Student: The target is a PadR family transcriptional regulator from unclassified Actinomycetota.

Target sequence: MASGNVGDVSFGARSSYLRSCALLLLTEGPKHGYELLVQLSERGYGDADPGGLYRALRSMEEEGLVCSSWEYGDFGPARRVYAVTEQGVVELRDSVATMRDMRRRLSRFLRHYRNLADESLATESAARAS

Starting nanobody sequence: QVQLQESGGGLVQAGGSLRLSCVASGRTSSIDQMVWFRQAPGKERKFVAAIFFGTTLYAESVKGRFTISRDNAKNTVHLQMNSLKPEDTAVYYCHSYNEITDEQYWGKGTQVTVSS

In silico complex, binder last:
Amino acid sequence: MASGNVGDVSFGARSSYLRSCALLLLTEGPKHGYELLVQLSERGYGDADPGGLYRALRSMEEEGLVCSSWEYGDFGPARRVYAVTEQGVVELRDSVATMRDMRRRLSRFLRHYRNLADESLATESAARAS
Amino acid sequence: QVQLQESGGGLVQAGGSLRLSCVASGRTSSIDQMVWFRQAPGKERKFVAAIFFGTTLYAESVKGRFTISRDNAKNTVHLQMNSLKPEDTAVYYCHSYNEITDEQYWGKGTQVTVSS
Repeated sequence: MASGNVGDVSFGARSSYLRSCALLLLTEGPKHGYELLVQLSERGYGDADPGGLYRALRSMEEEGLVCSSWEYGDFGPARRVYAVTEQGVVELRDSVATMRDMRRRLSRFLRHYRNLADESLATESAARAS
Repeated sequence: QVQLQESGGGLVQAGGSLRLSCVASGRTSSIDQMVWFRQAPGKERKFVAAIFFGTTLYAESVKGRFTISRDNAKNTVHLQMNSLKPEDTAVYYCHSYNEITDEQYWGKGTQVTVSS
């Protein structure tokens, strides 16, 4: 993969992450779409992305991971309320396992990089002292 | 199809006030669900305030200072911004989502600059 195209890889990971964050928040109880949007933004789950969120919710509903119902107001427009399903909870648990594995791999990568950087500094310091 | 247009931005001293407006035109009542976002240069876009079928929500950083309201007669949503801080400097965008049609719309943005 080209270094200038890291965004494409991150987009795939970001999309999966956005879905997992939405599922996690819904385990707290049913929420309107814009409540999810507010909470995702306020909790630092990245850029505010209402289009991405609504697409993810629709996709997850089609997959059976969330469900929605209409909450009545007076005679005005109804609002969708989303809730996580049993299948959504299973999906979330699987996603958490994947995230833990990815964190381990990233930690290994960063430790390796640090060790190589430390070796370069040690070599540079020894050269200066000689 | 809906078109959103923001107005009311400008330069203001810290502690001052501005009133932003987002006018919706077209064949929909999309002002029932309107969200203000802001984006400072080089930063991620952040939620500011929302109005949602009479319910209002605010980002923690603006609570008590900003007020969102709706004028159905003019098909307009307002953001009253008081006690402005330099950190409020950003381009402010309005966004509308129609849950029935699954359509979303963005305005072009209005610049707010708060000088110290």

Tutor: Every structure and outcome here comes from computed predictions, not from measurement.

Student: The first trial makes Y97E and I100G in the binder's CDR3. Would they be worth keeping?

Tutor: No, predicted binding declines. Neither the start nor the variant has a reliable placement on the target, so contacts cannot say why. The start remains the parent, the best design so far.

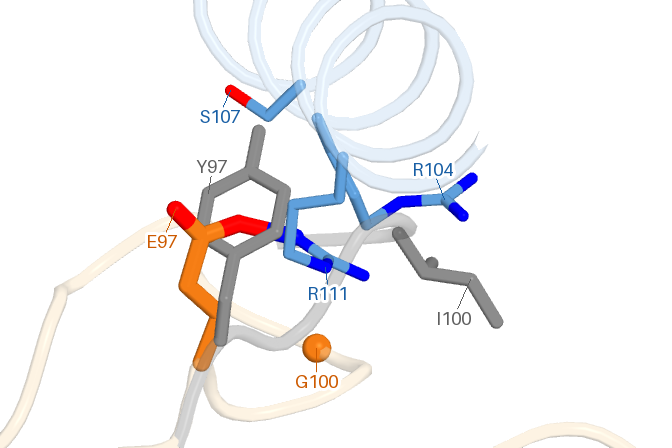
Y97E and I100G near target R104, S107 and R111, with the old binder laid onto the new pose, old side chains gray, new ones orange and target residues blue. Only one of the repeated predictions is pictured each time, with dashes for its possible hydrogen bonds; the discussion ignores those that don't recur across predictions.

Student: With F52G in CDR2 and Y97V, would the binder hold on more firmly?

Tutor: No, less firmly, by prediction. Both swaps remove aromatic rings, but with the poses uncertain, no particular lost contact can be blamed.

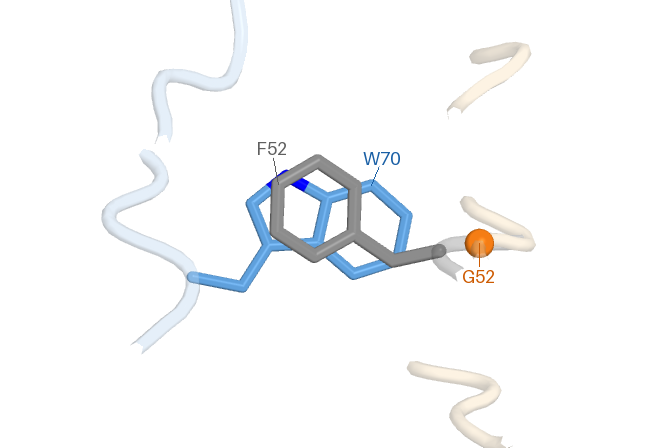
F52G near target W70, with the old binder laid onto the new pose.

Student: How would you classify the effect of V35Y in CDR1 with Y97M?

Tutor: Predicted binding decreases. One position gains a ring and another loses one, and there is still no dependable pose to interpret.

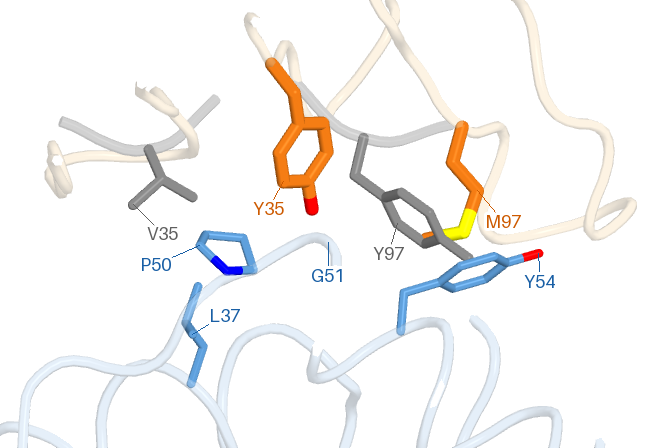
V35Y and Y97M with target L37, P50, G51 and Y54.

Student: Would F52A be worth adopting alongside E99D in CDR3?

Tutor: No, modelled binding declines. Both side chains shorten, but the placement remains too doubtful to show which matters.

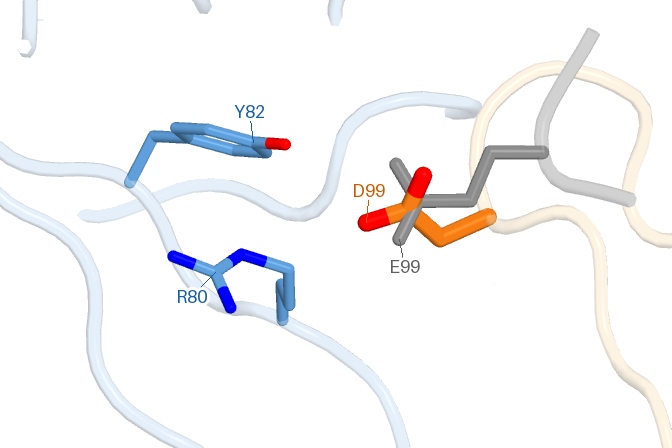
E99D near target R80 and Y82, with the old binder laid onto the new pose.

Student: Would D32N in CDR1 with Y97L give a firmer hold?

Tutor: No, the expected hold is weaker. The pair removes a charge and a ring, again without a trustworthy pose, so the start is still the parent.

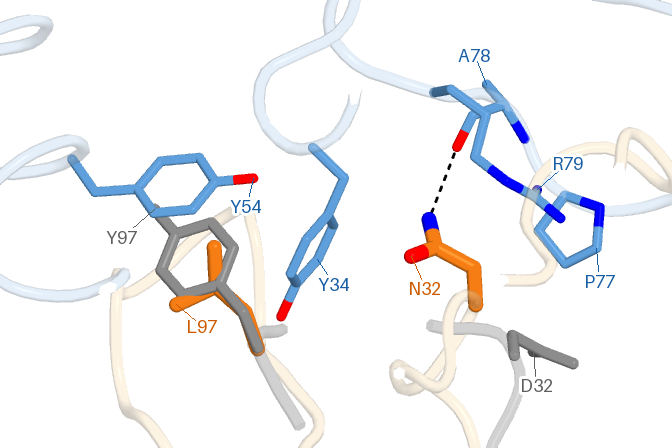
D32N and Y97L with target Y34, Y54, P77, A78 and R79.

Student: Classify F53Y in CDR2 with Q104E in CDR3, where neither old residue has reliable contacts.

Tutor: Predicted binding increases greatly, and a well-defined pose appears. Binder Y53 lies against target F75, G76, P77 and R79 and hydrogen-bonds to the P77 backbone. Binder E104 hydrogen-bonds to the backbone of target G51. The new hydroxyl and carboxylate may anchor separate loops, though neither swap can be credited alone. This becomes the parent.

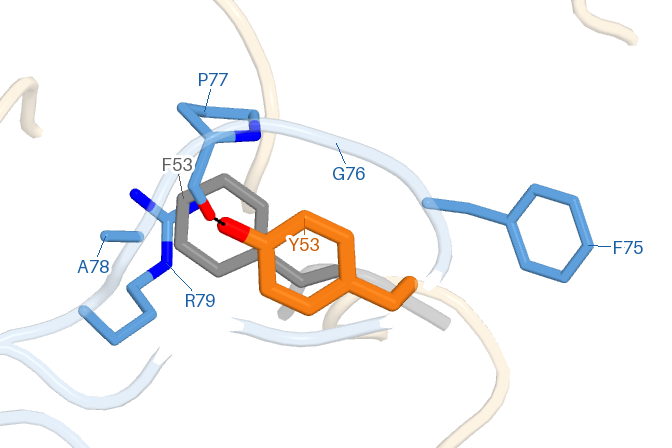
F53Y with target F75, G76, P77, A78 and R79.

Student: Binder F52 now rests against target Y34. Would F52V be worth keeping?

Tutor: Yes, predicted binding improves, and the swap joins the parent. V52 still meets target Y34, so a compact branched side chain may fit there more comfortably than a ring. That does not mean smaller is always better: glycine and alanine fare worse, albeit with other swaps and on a different parent.

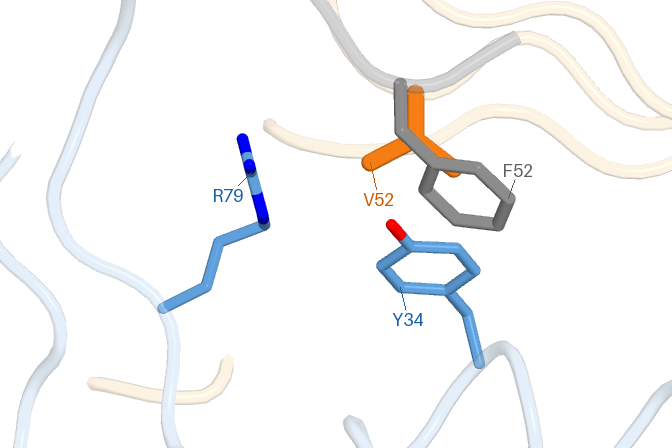
F52V with target Y34 and R79.

Student: Next come Y53D and G54K in CDR2. Binder Y53 leans on target F75, G76 and P77, while binder G54 has no consistent partner. Is the hold firmer?

Tutor: Yes, it is predicted to be firmer, and both swaps carry forward. D53 only grazes target G73, D74 and R79, and K54 just brushes target D74. Elsewhere, binder D32 gains a salt bridge to target R79. The new charges may complement that patch, but such light contacts leave the explanation tentative.

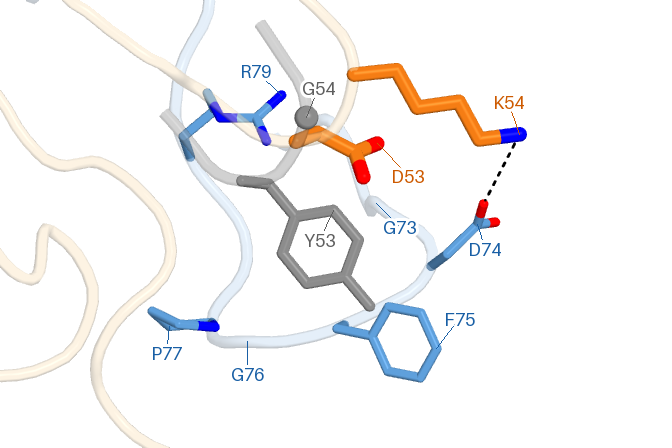
Y53D and G54K with target G73 through P77 and R79.

Student: H95, in the binder's CDR3, sits against target P50. How would you classify H95L?

Tutor: Predicted binding decreases sharply, so the parent stays. The pose shifts, and L95 meets target P77 instead. Binder D32 loses its packing with target P77, binder F37 with target L37, and binder E44 with target D47. Histidine's flat, polar ring probably helps seat the whole binder in a way leucine cannot.

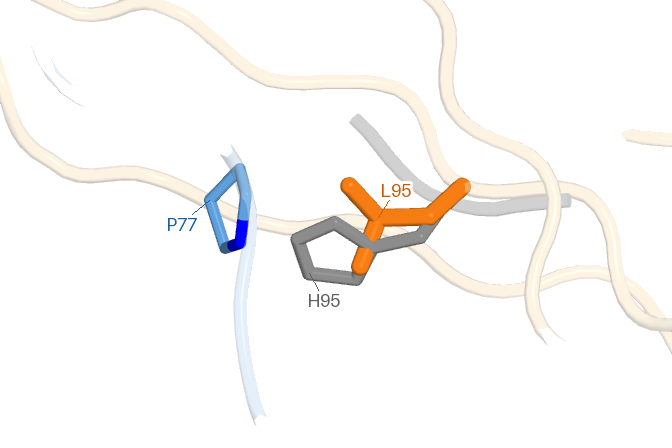
H95L with target P77, the old binder laid onto the new pose.

Student: Binder Y97 contacts target Y54, and binder I100 contacts target W70. Are Y97F and I100L worth adopting?

Tutor: Not especially; computed binding barely changes, and the parent stands. F97 still meets target Y54, while L100 touches target W70 and P77. This suggests the hydroxyl at 97 is dispensable and a similar hydrophobic residue will do at 100.

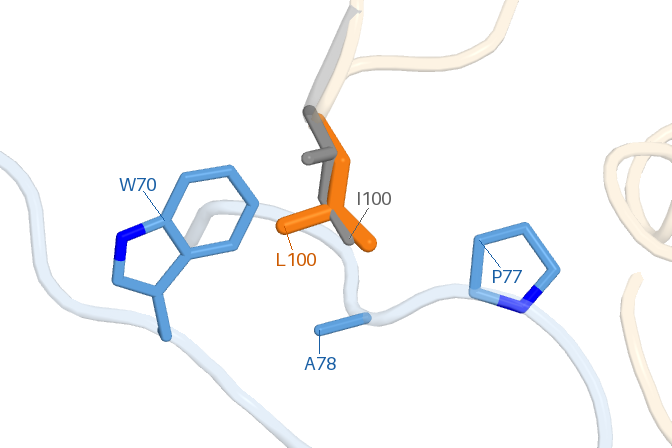
I100L with target W70, P77 and A78.

Student: Binder D32 lies along target G76 and P77 and pairs with R79, while binder Y97 rests on target Y54. Would D32V with Y97S hold more firmly?

Tutor: No, far less firmly in the prediction, and the binder no longer has a reliable placement. Losing both a salt bridge and aromatic packing is a plausible cause, though their shares cannot be separated. Neither swap is kept.

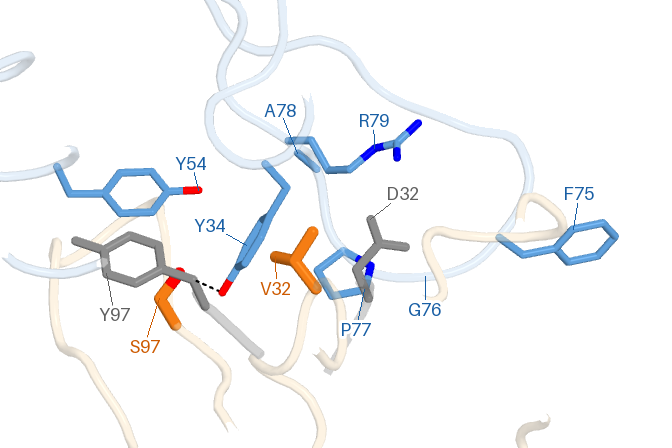
D32V and Y97S with target Y34, Y54 and F75 through R79.

Student: Binder E104 hydrogen-bonds to the backbone of target G51. Does E104D leave binding increased, decreased or unchanged?

Tutor: Essentially unchanged, as modelled, so E104 stays. The shorter D104 scarcely reaches target G51. Binder E99 loses its packing with target Y54 and its bond to the R80 backbone. Meanwhile, target R79 trades its salt bridge with binder D32 for one with D53, and gains hydrogen bonds to binder Q33 and the D32 backbone. The gains may offset the losses.

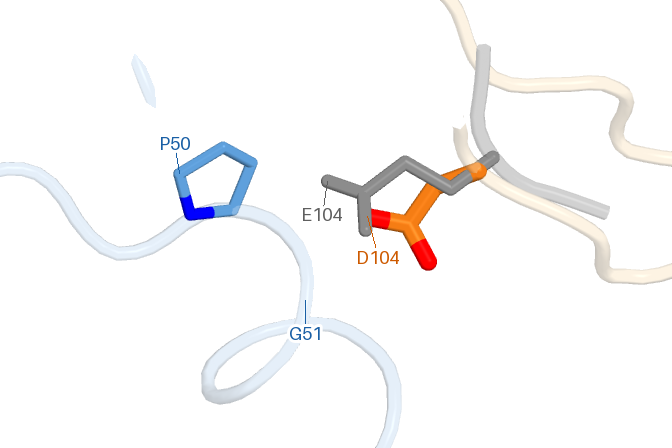
E104D with target P50 and G51.

Student: What about I31T in CDR1 with E99Y? Binder I31 has no regular contact. Binder E99 lies against target Y54, W70 and R80, forms a salt bridge with R58, and hydrogen-bonds to Y82 and the R80 backbone. Is the pair worth keeping?

Tutor: No, predicted binding declines. T31 touches target A78, while Y99 hydrogen-bonds to target Y54 and sits against Y54, W70 and R79. Binder T55 also gains a bond to target R79. However, binder D32 loses its P77 packing and R79 salt bridge, and binder R45 stops packing against target A48. Tyrosine probably cannot replace glutamate's charged network, although I31T may contribute.

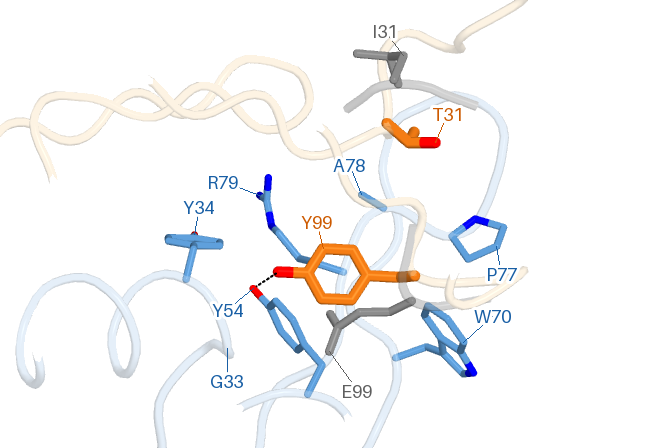
I31T and E99Y with target residues including Y54, W70, A78 and R79.

Student: Would D32N with N98R in CDR3 grip more firmly? Binder D32 touches target G76 and P77 and bridges to R79; binder N98 has no lasting contact.

Tutor: No, the predicted grip is about as firm as before, and the parent stays. N32 keeps target P77 and hydrogen-bonds through its backbone to R79, while R98 finds no steady partner. Binder D53 picks up a salt bridge to target R79, which may cover for the missing charge.

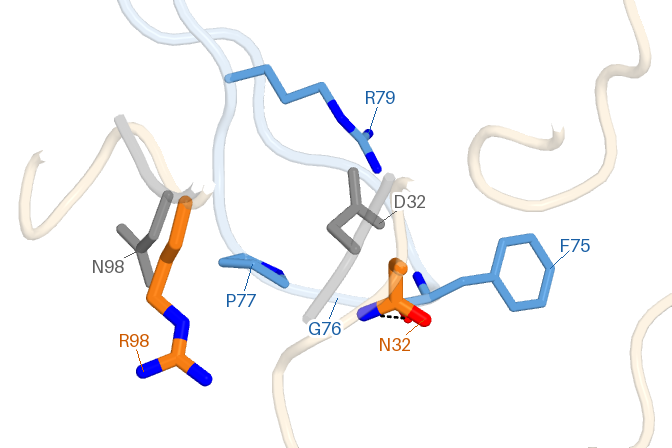
D32N and N98R with target F75, G76, P77 and R79.

Student: Classify Y97N with I100F, where the old residues rest on target Y54 and W70, respectively.

Tutor: Predicted binding decreases greatly, with no dependable pose left. Asparagine may be a poor substitute for a ring beside target Y54, or phenylalanine may crowd target W70. This trial cannot distinguish the two, and neither swap is kept.

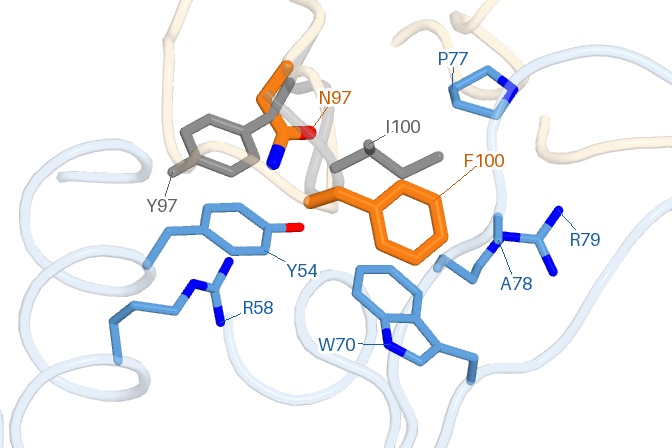
Y97N and I100F laid onto the earlier design's pose, with target Y54, R58, W70 and P77 through R79.

Student: Which design is best overall?

Tutor: The parent carrying F52V, F53D (by way of tyrosine), G54K and Q104E. It is predicted to bind far better than the start, with a confidently modelled interface.

Final sequence: QVQLQESGGGLVQAGGSLRLSCVASGRTSSIDQMVWFRQAPGKERKFVAAIVDKTTLYAESVKGRFTISRDNAKNTVHLQMNSLKPEDTAVYYCHSYNEITDEEYWGKGTQVTVSS

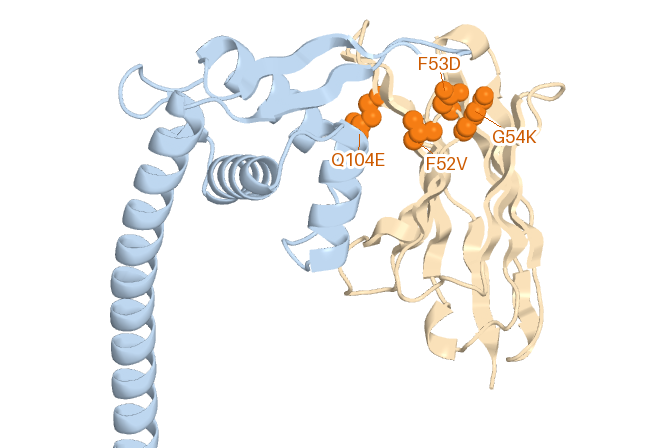
The whole final complex, with the target pale blue, the binder pale orange and side chains that differ from the start as orange spheres.

Student: What does this target want from a binder?

Tutor: In CDR3, the predictions favor histidine at 95 against target P50 and an acidic residue at 104 near target G51. They also point to an aromatic ring at 97 against target Y54, glutamate at 99 reaching target R58, R80 and Y82, and isoleucine or leucine at 100 beside target W70, though that evidence comes from paired swaps.

In the other loops, they favor valine at 52, which joins binder L57 against target Y34, and the D53 and K54 pair near target D74. An aspartate within reach of target R79 appears useful, whether at 32 or 53.

The framework contributes modelled contacts too, although no trial tests them. Binder F37 and W106 meet target P50, binder F47 meets target V38 and E42, and binder E44 and R45 engage the target loop from G46 to A48.

The predictions argue against leucine at 95 and, less certainly, against removing the ring at 97 or replacing the glutamate at 99.